# Antibody variants against a dihydroorotate dehydrogenase subunit

The surface this antibody Fv covers is made mostly of β-strands, with hydrophobic side chains lying among charged ones. It belongs to the FAD-binding FR-type domain of the electron transfer subunit of Bacillus anthracis dihydroorotate dehydrogenase B (NAD(+)). All structures and binding effects here are computed predictions, not experimental measurements.

Target: MQKQNMIVVNQKEIAKNIYELVLQGTLVQQMNEPGQFVHIKVAEGIAPLLRRPISICNVDQEKNEFTMLYRAEGQGTKTLATRKQGEMVDVLGPLGHGFPV

Starting antibody: VH: EVQLVESGGGLVQPGGSLRLSCAASGFTLNFVIINWVRQAPGKGLEWVGEITIIGDDVTTHYAESVKGRFTISRDDSKNSLYLQMNSLKTEDTAVYYCARLALIIENYYGYDGNLGPWGQGTTVTVSS VL: DIVMTQTPLSLSVTPGQPASISCKSSQSLVNDSGKQFLNWVLQKPGQSPQRLIYEVSNRASGVPDRFSGSGSGTDFTLKISRVEAEDVGVYYCMQTTGNSTFGQGTKLEIK

Predicted structure:
Amino acid sequence: MQKQNMIVVNQKEIAKNIYELVLQGTLVQQMNEPGQFVHIKVAEGIAPLLRRPISICNVDQEKNEFTMLYRAEGQGTKTLATRKQGEMVDVLGPLGHGFPV
Amino acid sequence: EVQLVESGGGLVQPGGSLRLSCAASGFTLNFVIINWVRQAPGKGLEWVGEITIIGDDVTTHYAESVKGRFTISRDDSKNSLYLQMNSLKTEDTAVYYCARLALIIENYYGYDGNLGPWGQGTTVTVSS
Amino acid sequence: DIVMTQTPLSLSVTPGQPASISCKSSQSLVNDSGKQFLNWVLQKPGQSPQRLIYEVSNRASGVPDRFSGSGSGTDFTLKISRVEAEDVGVYYCMQTTGNSTFGQGTKLEIK
């Protein structure tokens, strides 16, 4: 488990209030099972605020990219949904274990 | 093959209850939106409700005509969804479909984003 | 709820000729991120519905390129450049920007 500032590759709304966010960084090399999750820092401003657990949807270790889907419902995730290509996102993980394959 | 199969339809009296099933095969019920849609005899399509599953984030929404009477739930052990229909009315008579309609992932990252099979439907008849 | 209104409700088309179906929403489908979740669905005779177009203009997998979608705001169009016999059925527009709603359907027949 590690903390890394990861680069936004792409983000788009794919359904009502549901966002697909692609992040790049070497932390992806530790992501090896479906069903793992990360804790994303979703707000700036006052001190380290609550992180949100967000499931890892897809992993591409060749590109050092992973994809997550999330609902932009609360203030923190609505702020996350404004992140654009080239911006940094504070990621803590990976956490948990996926299903046995 | 990615597939959805509805079951559990039948004849029921007004005021009765019925539980429909939507069994998924070829994919896991996660990172999806699944809709229930119905079609009364000789009529068009009507949205009934949806379940959105994004990891541990599970939400449901319902059409006003069924809110409070119908409930969508999930059984992960059977890779299935249920539509619990209570206080049934004659106007609930229809073929009921489950479908993946809204979420397209594979088009960007090679995940199967062509998500949207509809099931074959199951018939519910509410009649005295 | 957002009301979807289709015109015409019925079309009879000579094979090889174009067809066009209009769908109008009671309010703009443009959401806060600039997206429009407007879809087209086809129900062939005796079959379950199938998705044709998502997000206004994107063809679902396996949909021939003779189908195209366009439009913005409240006005949307499905076009078939050359109608074929297998295109017979009822076409529905559907929005998922709010709680999902369908248009009334447009029945396409071959004359």
């Amino acid at each position: 488990m590690q903390k890394q500032n990861m680069i936004v590759v792409n983000q788009k709304e794919i359904a009502k209030n549901i966002y697909e966010l692609v992040l790049q960084g070497t932390l992806v090399q530790q992501m090896n099972e479906p069903g793992q999750f990360v804790h994303i820092k979703v707000a700036e401003g006052i001190a380290p605020l609550l992180r949100r657990p967000i499931s890892i949807c897809n992993v591409d270790q060749e590109k050092n990219e992973f994809t997550m889907l999330y609902r932009a419902e609360g203030q923190g995730t609505k702020t996350l949904a404004t992140r654009k290509q080239g911006e940094m996102v504070d990621v803590l993980g990976p956490l948990g274990h996926g299903f046995p394959v | 093959e990615v597939q959805l199969v509805e079951s559990g339809g039948g004849l029921v009296q007004p005021g009765g209850s019925l539980r429909l099933s939507c069994a998924a095969s070829g994919f896991t019920l996660n990172f999806v939106i699944i809709n229930w849609v119905r079609q009364a005899p000789g009529k068009g399509l009507e949205w009934v409700g949806e379940i959105t599953i994004i990891g541990d984030d599970v939400t449901t929404h319902y059409a006003e005509s069924v809110k409070g009477r119908f409930t969508i739930s999930r059984d992960d052990s059977k890779n299935s969804l249920y539509l619990q229909m209570n206080s049934l009315k004659t106007e609930d008579t229809a073929v009921y479909y489950c479908a993946r309609l809204a979420l397209i992932i594979e088009n960007y990252y090679g995940y199967d984003g062509n998500l949207g099979p509809w099931g074959q439907g199951t018939t519910v008849t509410v009649s005295s | 709820d957002i009301v979807m209104t289709q015109t015409p409700l019925s079309l009879s088309v000579t094979p090889g000729q174009p067809a066009s179906i209009s769908c109008k929403s009671s309010q703009s489908l443009v959401n806060d991120s600039g997206k429009q979740f407007l879809n087209w669905v086809l129900q062939k005779p005796g079959q379950s519905p199938q998705r044709l177009i998502y997000e206004v203009s994107n063809r679902a997998s396996g949909v021939p390129d003779r189908f195209s979608g366009s439009g913005s705001g409240t006005d949307f169009t499905l076009k078939i450049s050359r109608v074929e016999a297998e295109d017979v059925g009822v076409y529905y527009c559907m929005q998922t920007t709010g709680n999902s709603t369908f248009g009334q359907g447009t029945k396409l027949e071959i004359k």

Numbering is sequential along each chain. Antibody residues are marked heavy or light, and unmarked residues belong to the target. Each design is built from, and compared with, the best so far, called the baseline.

## 1. Heavy Y109F, light F37D

Heavy Tyr109 in CDR-H3 grazes Asn58, while light Phe37 in CDR-L1 lies against Glu13, Ile14 and Ala15. The design underperforms severely in silico, with no reliable pose. Putting a carboxylate beside Glu13 is a plausible cause, though either replacement could contribute.

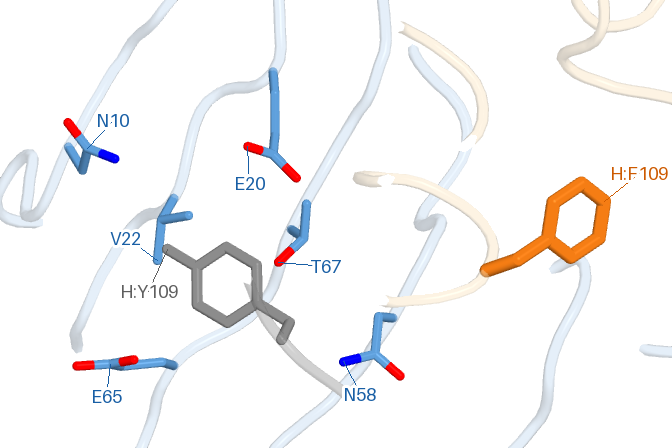
Heavy Y109F is overlaid on the baseline pose near Glu20, Asn58 and Thr67, with the old side chain gray, the new orange and target residues blue. In every panel, a dashed line is a polar contact in that particular model; the text counts only contacts that most of the models share.

## 2. Heavy A102R and Y109V

In CDR-H3, heavy Ala102 brushes Ile14 and Ala15, as heavy Tyr109 does Asn58. A much weaker binder is expected, and its position on the target is uncertain. Arginine may be too large here, but its effect cannot be separated from valine's.

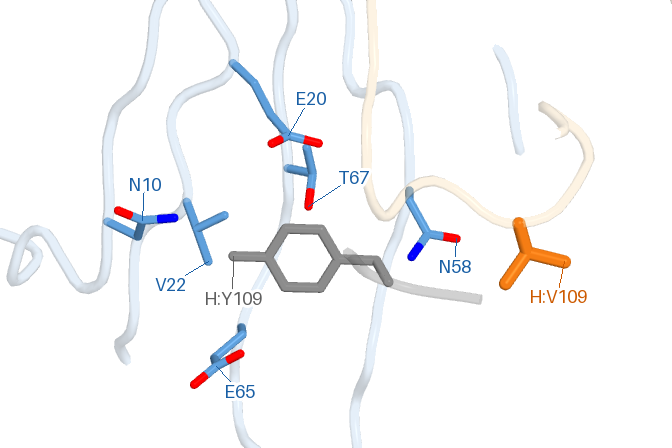
Heavy Y109V is overlaid on the baseline pose near Asn58 and Thr67.

## 3. Heavy T52D, light F37V

Heavy Thr52 in CDR-H2 rests against Arg71, and light Phe37 covers Glu13 through Ala15. This pair underperforms by a wide margin in silico. No dependable pose emerges, so lost aromatic coverage and a poorly accommodated charge are only possible explanations.

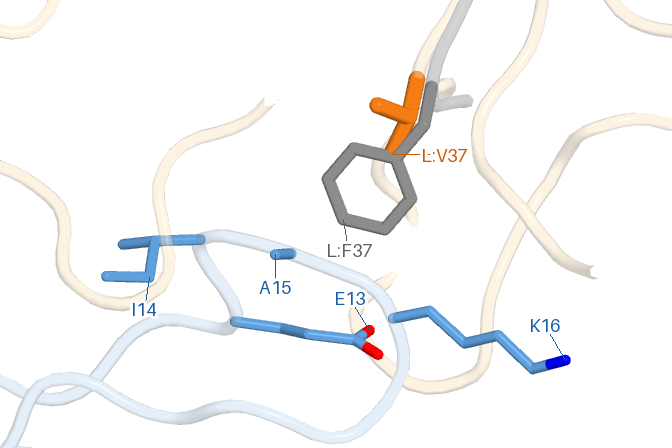
Light F37V is overlaid on the baseline pose beside Glu13 through Lys16.

## 4. Heavy I54L

Heavy Ile54 in CDR-H2 sits against Ile18, Leu69 and Tyr70. The design is expected to be a stronger binder and becomes the baseline. Leucine meets the same residues, which suggests that moving the side-chain branch outward improves the fit to this hydrophobic patch.

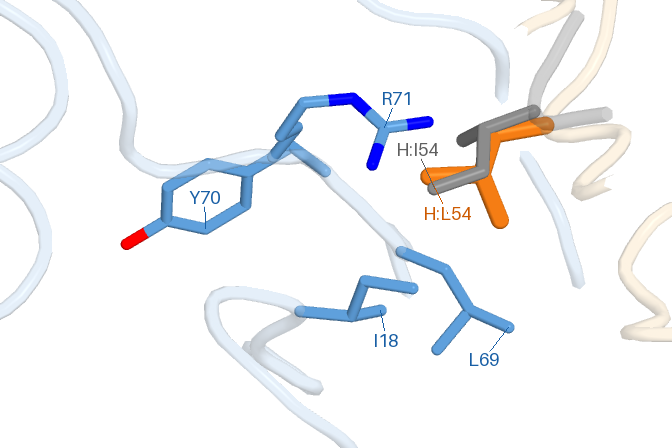
Heavy I54L is shown with Ile18, Leu69 and Tyr70.

## 5. Heavy L54Y, light G98A

Heavy Leu54 occupies that patch, while light Gly98 in CDR-L3 just reaches Lys16. In silico the design underperforms badly and cannot be placed reliably. Tyrosine may overfill the site, or alanine may restrict a loop that needs glycine's flexibility.

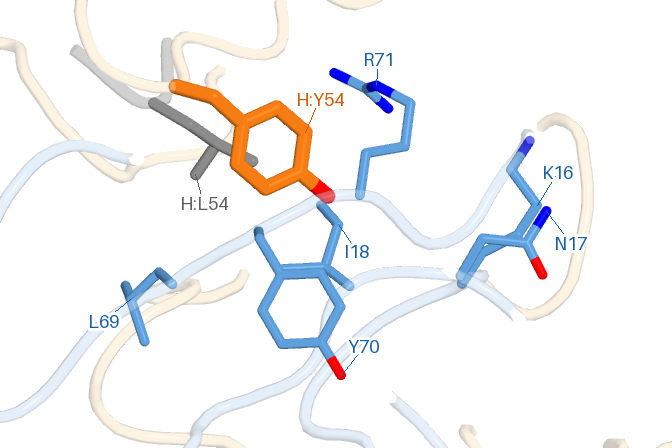
Heavy L54Y is overlaid on the baseline pose near Ile18, Leu69 and Tyr70.

## 6. Heavy F31N

Heavy Phe31 in CDR-H1 contacts Ser55, Cys57 and Leu69. Predicted binding is about the same, and the baseline stands. Asparagine still reaches Cys57 and Leu69, apparently enough in this setting.

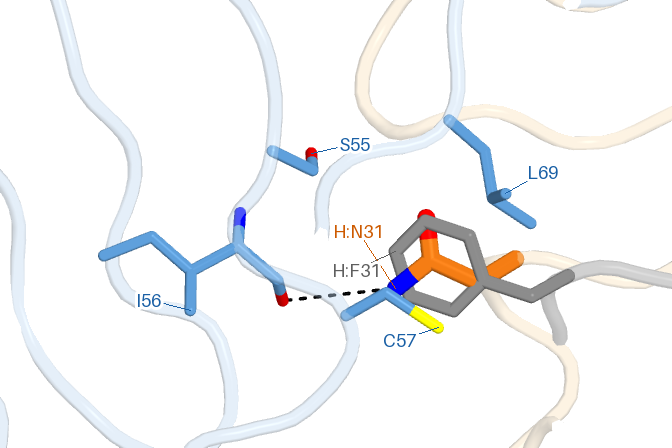
Heavy F31N appears beside Ser55, Cys57 and Leu69.

## 7. Heavy D57S

Heavy Asp57 in CDR-H2 forms a salt bridge with Arg71. The design roughly matches the baseline in silico and is not kept. Serine has no lasting contact, and heavy Tyr108 leaves Asn58. The bridge may barely repay the cost of removing water from its charges.

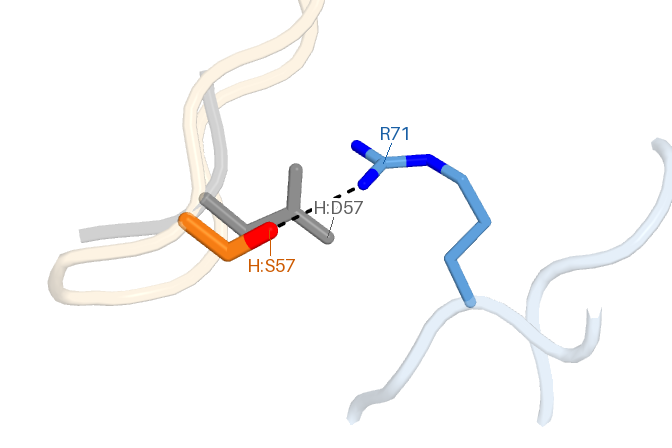
Heavy D57S is drawn with Arg71.

## 8. Heavy D56I and Y109P

Heavy Asp56 in CDR-H2 skims Ser55 and Phe99, while heavy Tyr109 now has no consistent partner. The design greatly outperforms the baseline in silico, and both replacements carry forward.

Heavy Ile56 nestles against the target's Phe37 and Pro53 and makes a backbone hydrogen bond to Ser55. Heavy Pro109 grazes Asn58, heavy Tyr108 gains Cys57, and light Phe37 extends to Lys16. Burying a nonpolar side chain probably helps, and proline may stiffen CDR-H3, but this comparison cannot divide the credit.

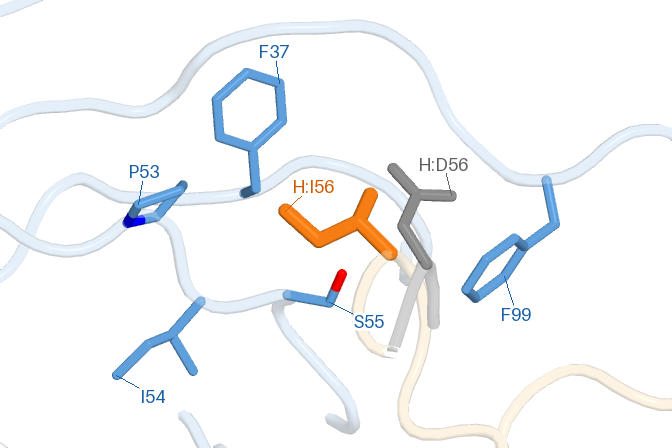
Heavy D56I is shown with the target's Phe37, Pro53 and Ser55.

## 9. Light N31S and S33I

In CDR-L1, light Asn31 and light Ser33 both hydrogen-bond to Glu13, the latter also to Tyr19. This variant is expected to be a weaker binder. Light Ser31 keeps its bond, but light Ile33 merely leans on Glu13, so the missing hydroxyl is the likelier cause.

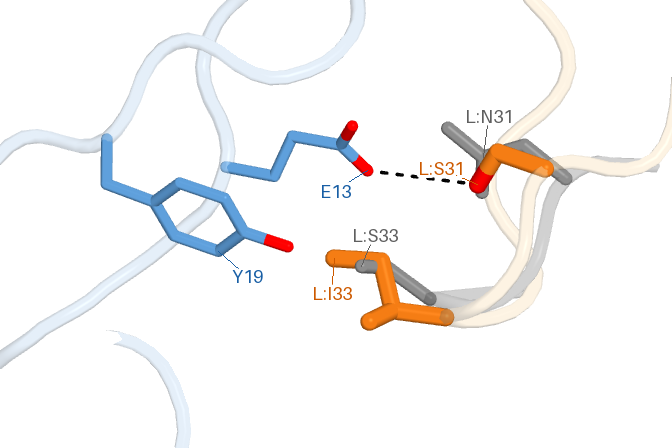
Light S33I and N31S appear with Glu13 and Tyr19.

## 10. Heavy G55F, light K35H

Heavy Gly55 in CDR-H2 has marginal contact with Ser55 and Phe99, as does light Lys35 in CDR-L1 with Glu13. The prediction is a far weaker binder.

The new ring meets Gly35, Ser55 and Phe99, while the histidine brushes Lys12 and Glu13. However, heavy Ile56 loses the target's Phe37 and its bond to Ser55, and light Phe37 loses Lys16. The added bulk may dislodge a well-placed neighbour.

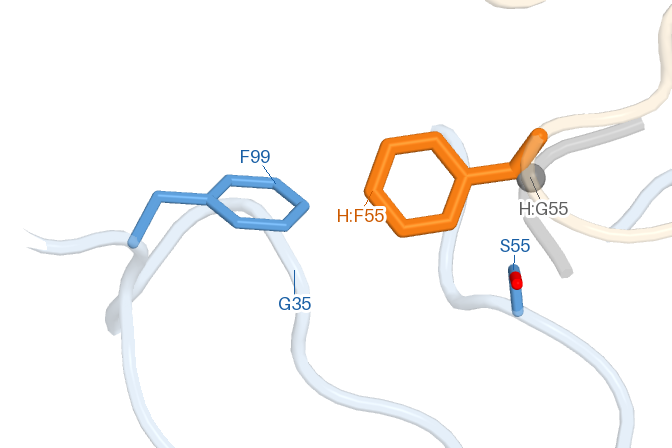
Heavy G55F is drawn with Gly35, Ser55 and Phe99.

## 11. Light F37N

Light Phe37 now spans Glu13 through Lys16. Replacing it gives a design that underperforms in silico. Asparagine only grazes Ile14, and heavy Ile33 loses Ile18. Light Ser33 shifts its bond to the Glu13 backbone, while light Asp32 gains a backbone bond to Glu13 but brings like charges together. The broad ring seems to seat CDR-L1 better than a small polar group can.

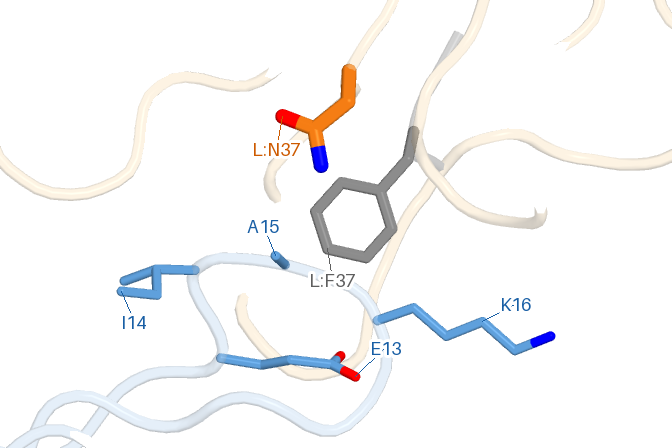
Light F37N is shown beside Glu13 through Lys16.

## 12. Heavy F31R and I56L

Heavy Phe31 here contacts Ser55, Cys57, Leu69 and Phe99, while heavy Ile56 engages the target's Phe37, Pro53 and Ser55. The design is expected to be a much weaker binder.

Arginine retains Cys57 and Leu69 and hydrogen-bonds to the target backbone at Ile56 and Cys57. Leucine keeps only a faint contact with Ser55, and heavy Ile105 leaves Leu69. Shape may therefore matter at heavy position 56 as well as hydrophobicity, though arginine could share the blame.

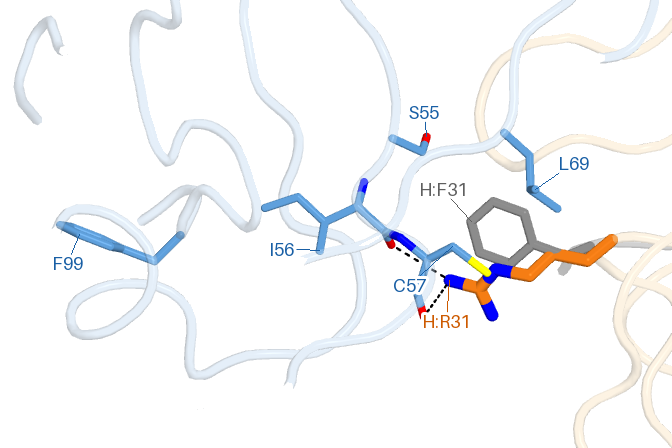
Heavy F31R appears with the target's Ile56, Cys57 and Leu69.

## 13. Heavy N30I, light K35V

Heavy Asn30 in CDR-H1 scarcely reaches Phe99, and light Lys35 skims Glu13. In silico the result is about level, so neither replacement is kept. Isoleucine settles against Phe99, valine stays marginal, and light Phe37 loses Lys16. The gain and loss may cancel.

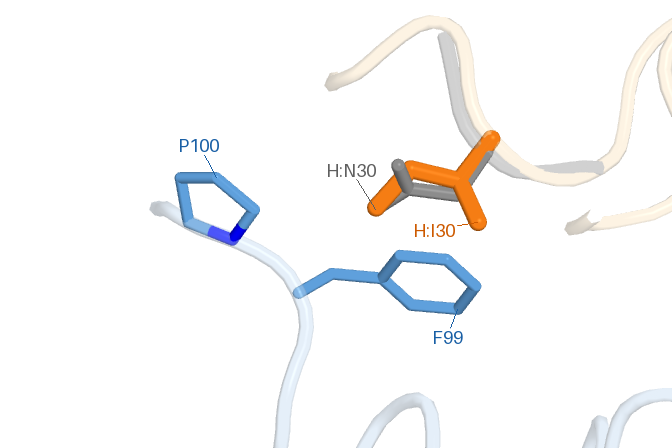
Heavy N30I is drawn with Phe99 and Pro100.

## 14. Heavy I56S

Heavy Ile56 rests on the target's Phe37 and Pro53, its backbone bonded to Ser55. With serine, a weaker binder is expected. Only a glancing contact with Ser55 survives, although heavy Glu106 gains Lys12 and heavy Asn107 gains Glu20 and Thr67. This single replacement supports a contribution from isoleucine itself, probably through packing that also positions its backbone.

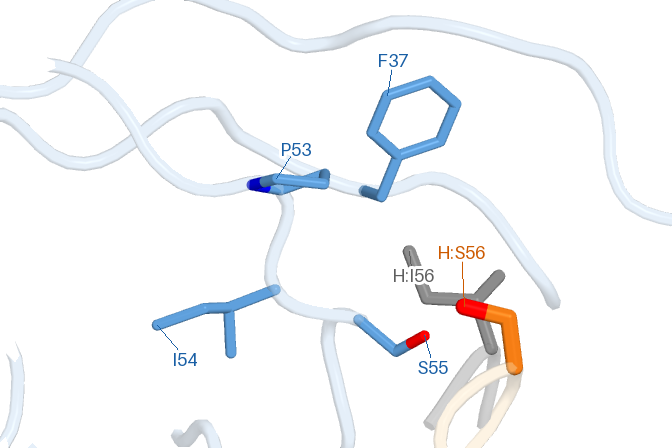
Heavy I56S is shown with the target's Phe37, Pro53 and Ser55.

## 15. Heavy L101Q and I104N

In CDR-H3, heavy Leu101 has no persistent target contact, and heavy Ile104 brushes Ile14. The design outperforms the baseline in silico and takes its place.

Heavy Gln101 just reaches Ala15, and heavy Asn104 makes a backbone hydrogen bond to Lys12. Heavy Glu106 lies against Lys12, and both it and heavy Asn107 form backbone bonds to Glu20, while heavy Ile105 leaves Leu69. The loop appears to resettle along the target's strands, an effect that could come from either replacement.

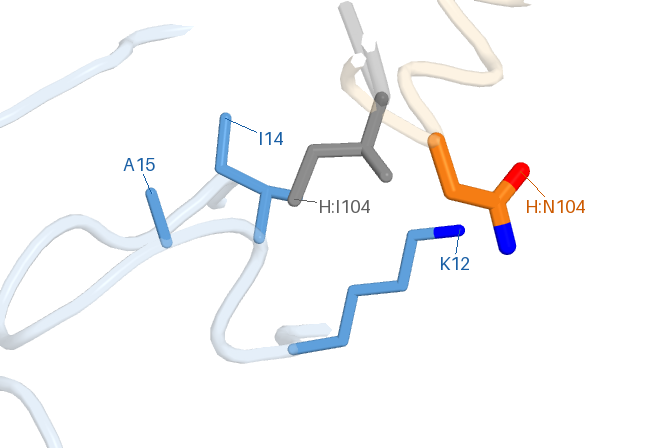
Heavy I104N appears with Lys12, Ile14 and Ala15.

## 16. Heavy F31N, light T96I

Heavy Phe31 contacts Ser55, Cys57 and Leu69, while light Thr96 in CDR-L3 grazes Lys16. The pair underperforms in silico.

Asparagine now keeps only Leu69, and isoleucine stays marginal. Heavy Tyr108 takes over Asn58 from heavy Pro109, heavy Leu103 gains Ile14, and light Thr97 makes a backbone bond to Lys16. Because heavy F31N is neutral in design 6, the cost may come from light T96I or from the changed surroundings.

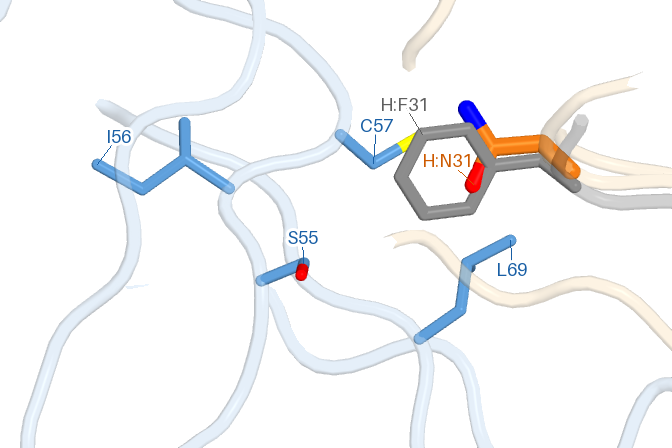
Heavy F31N is drawn with Ser55, Cys57 and Leu69.

## What the target wants from a binder

Design 15 is the best overall and is expected to be a far stronger binder than the start. It carries heavy I54L, D56I, L101Q, I104N and Y109P, and its interface is predicted with confidence.

Final antibody: VH: EVQLVESGGGLVQPGGSLRLSCAASGFTLNFVIINWVRQAPGKGLEWVGEITILGIDVTTHYAESVKGRFTISRDDSKNSLYLQMNSLKTEDTAVYYCARQALNIENYPGYDGNLGPWGQGTTVTVSS VL: DIVMTQTPLSLSVTPGQPASISCKSSQSLVNDSGKQFLNWVLQKPGQSPQRLIYEVSNRASGVPDRFSGSGSGTDFTLKISRVEAEDVGVYYCMQTTGNSTFGQGTKLEIK

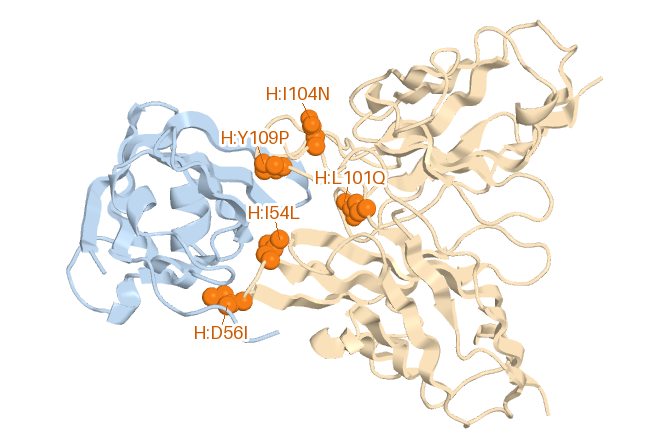
The final complex shows the target in pale blue and the antibody in pale orange, with side chains that differ from the start as orange spheres.

The predictions favor well-fitted nonpolar side chains at three sites: heavy Leu54 against Ile18, Leu69 and Tyr70; heavy Ile56 against the target's Phe37 and Pro53; and light Phe37 across Glu13 through Lys16. They also favor hydrogen-bond donors at light positions 31 and 33, facing Glu13. In CDR-H3, they prefer heavy Gln101, Asn104 and Pro109 together, in a loop whose backbone bonds to Lys12 and Glu20.

The salt bridge from heavy Asp57 appears dispensable where tested, while phenylalanine remains the safer choice at heavy position 31. The predictions argue against small polar residues at heavy position 56 and light position 37. Less certainly, since the evidence comes from paired replacements, they disfavor aromatic bulk at heavy positions 54 and 55, leucine at heavy position 56, and arginine at heavy positions 31 and 102.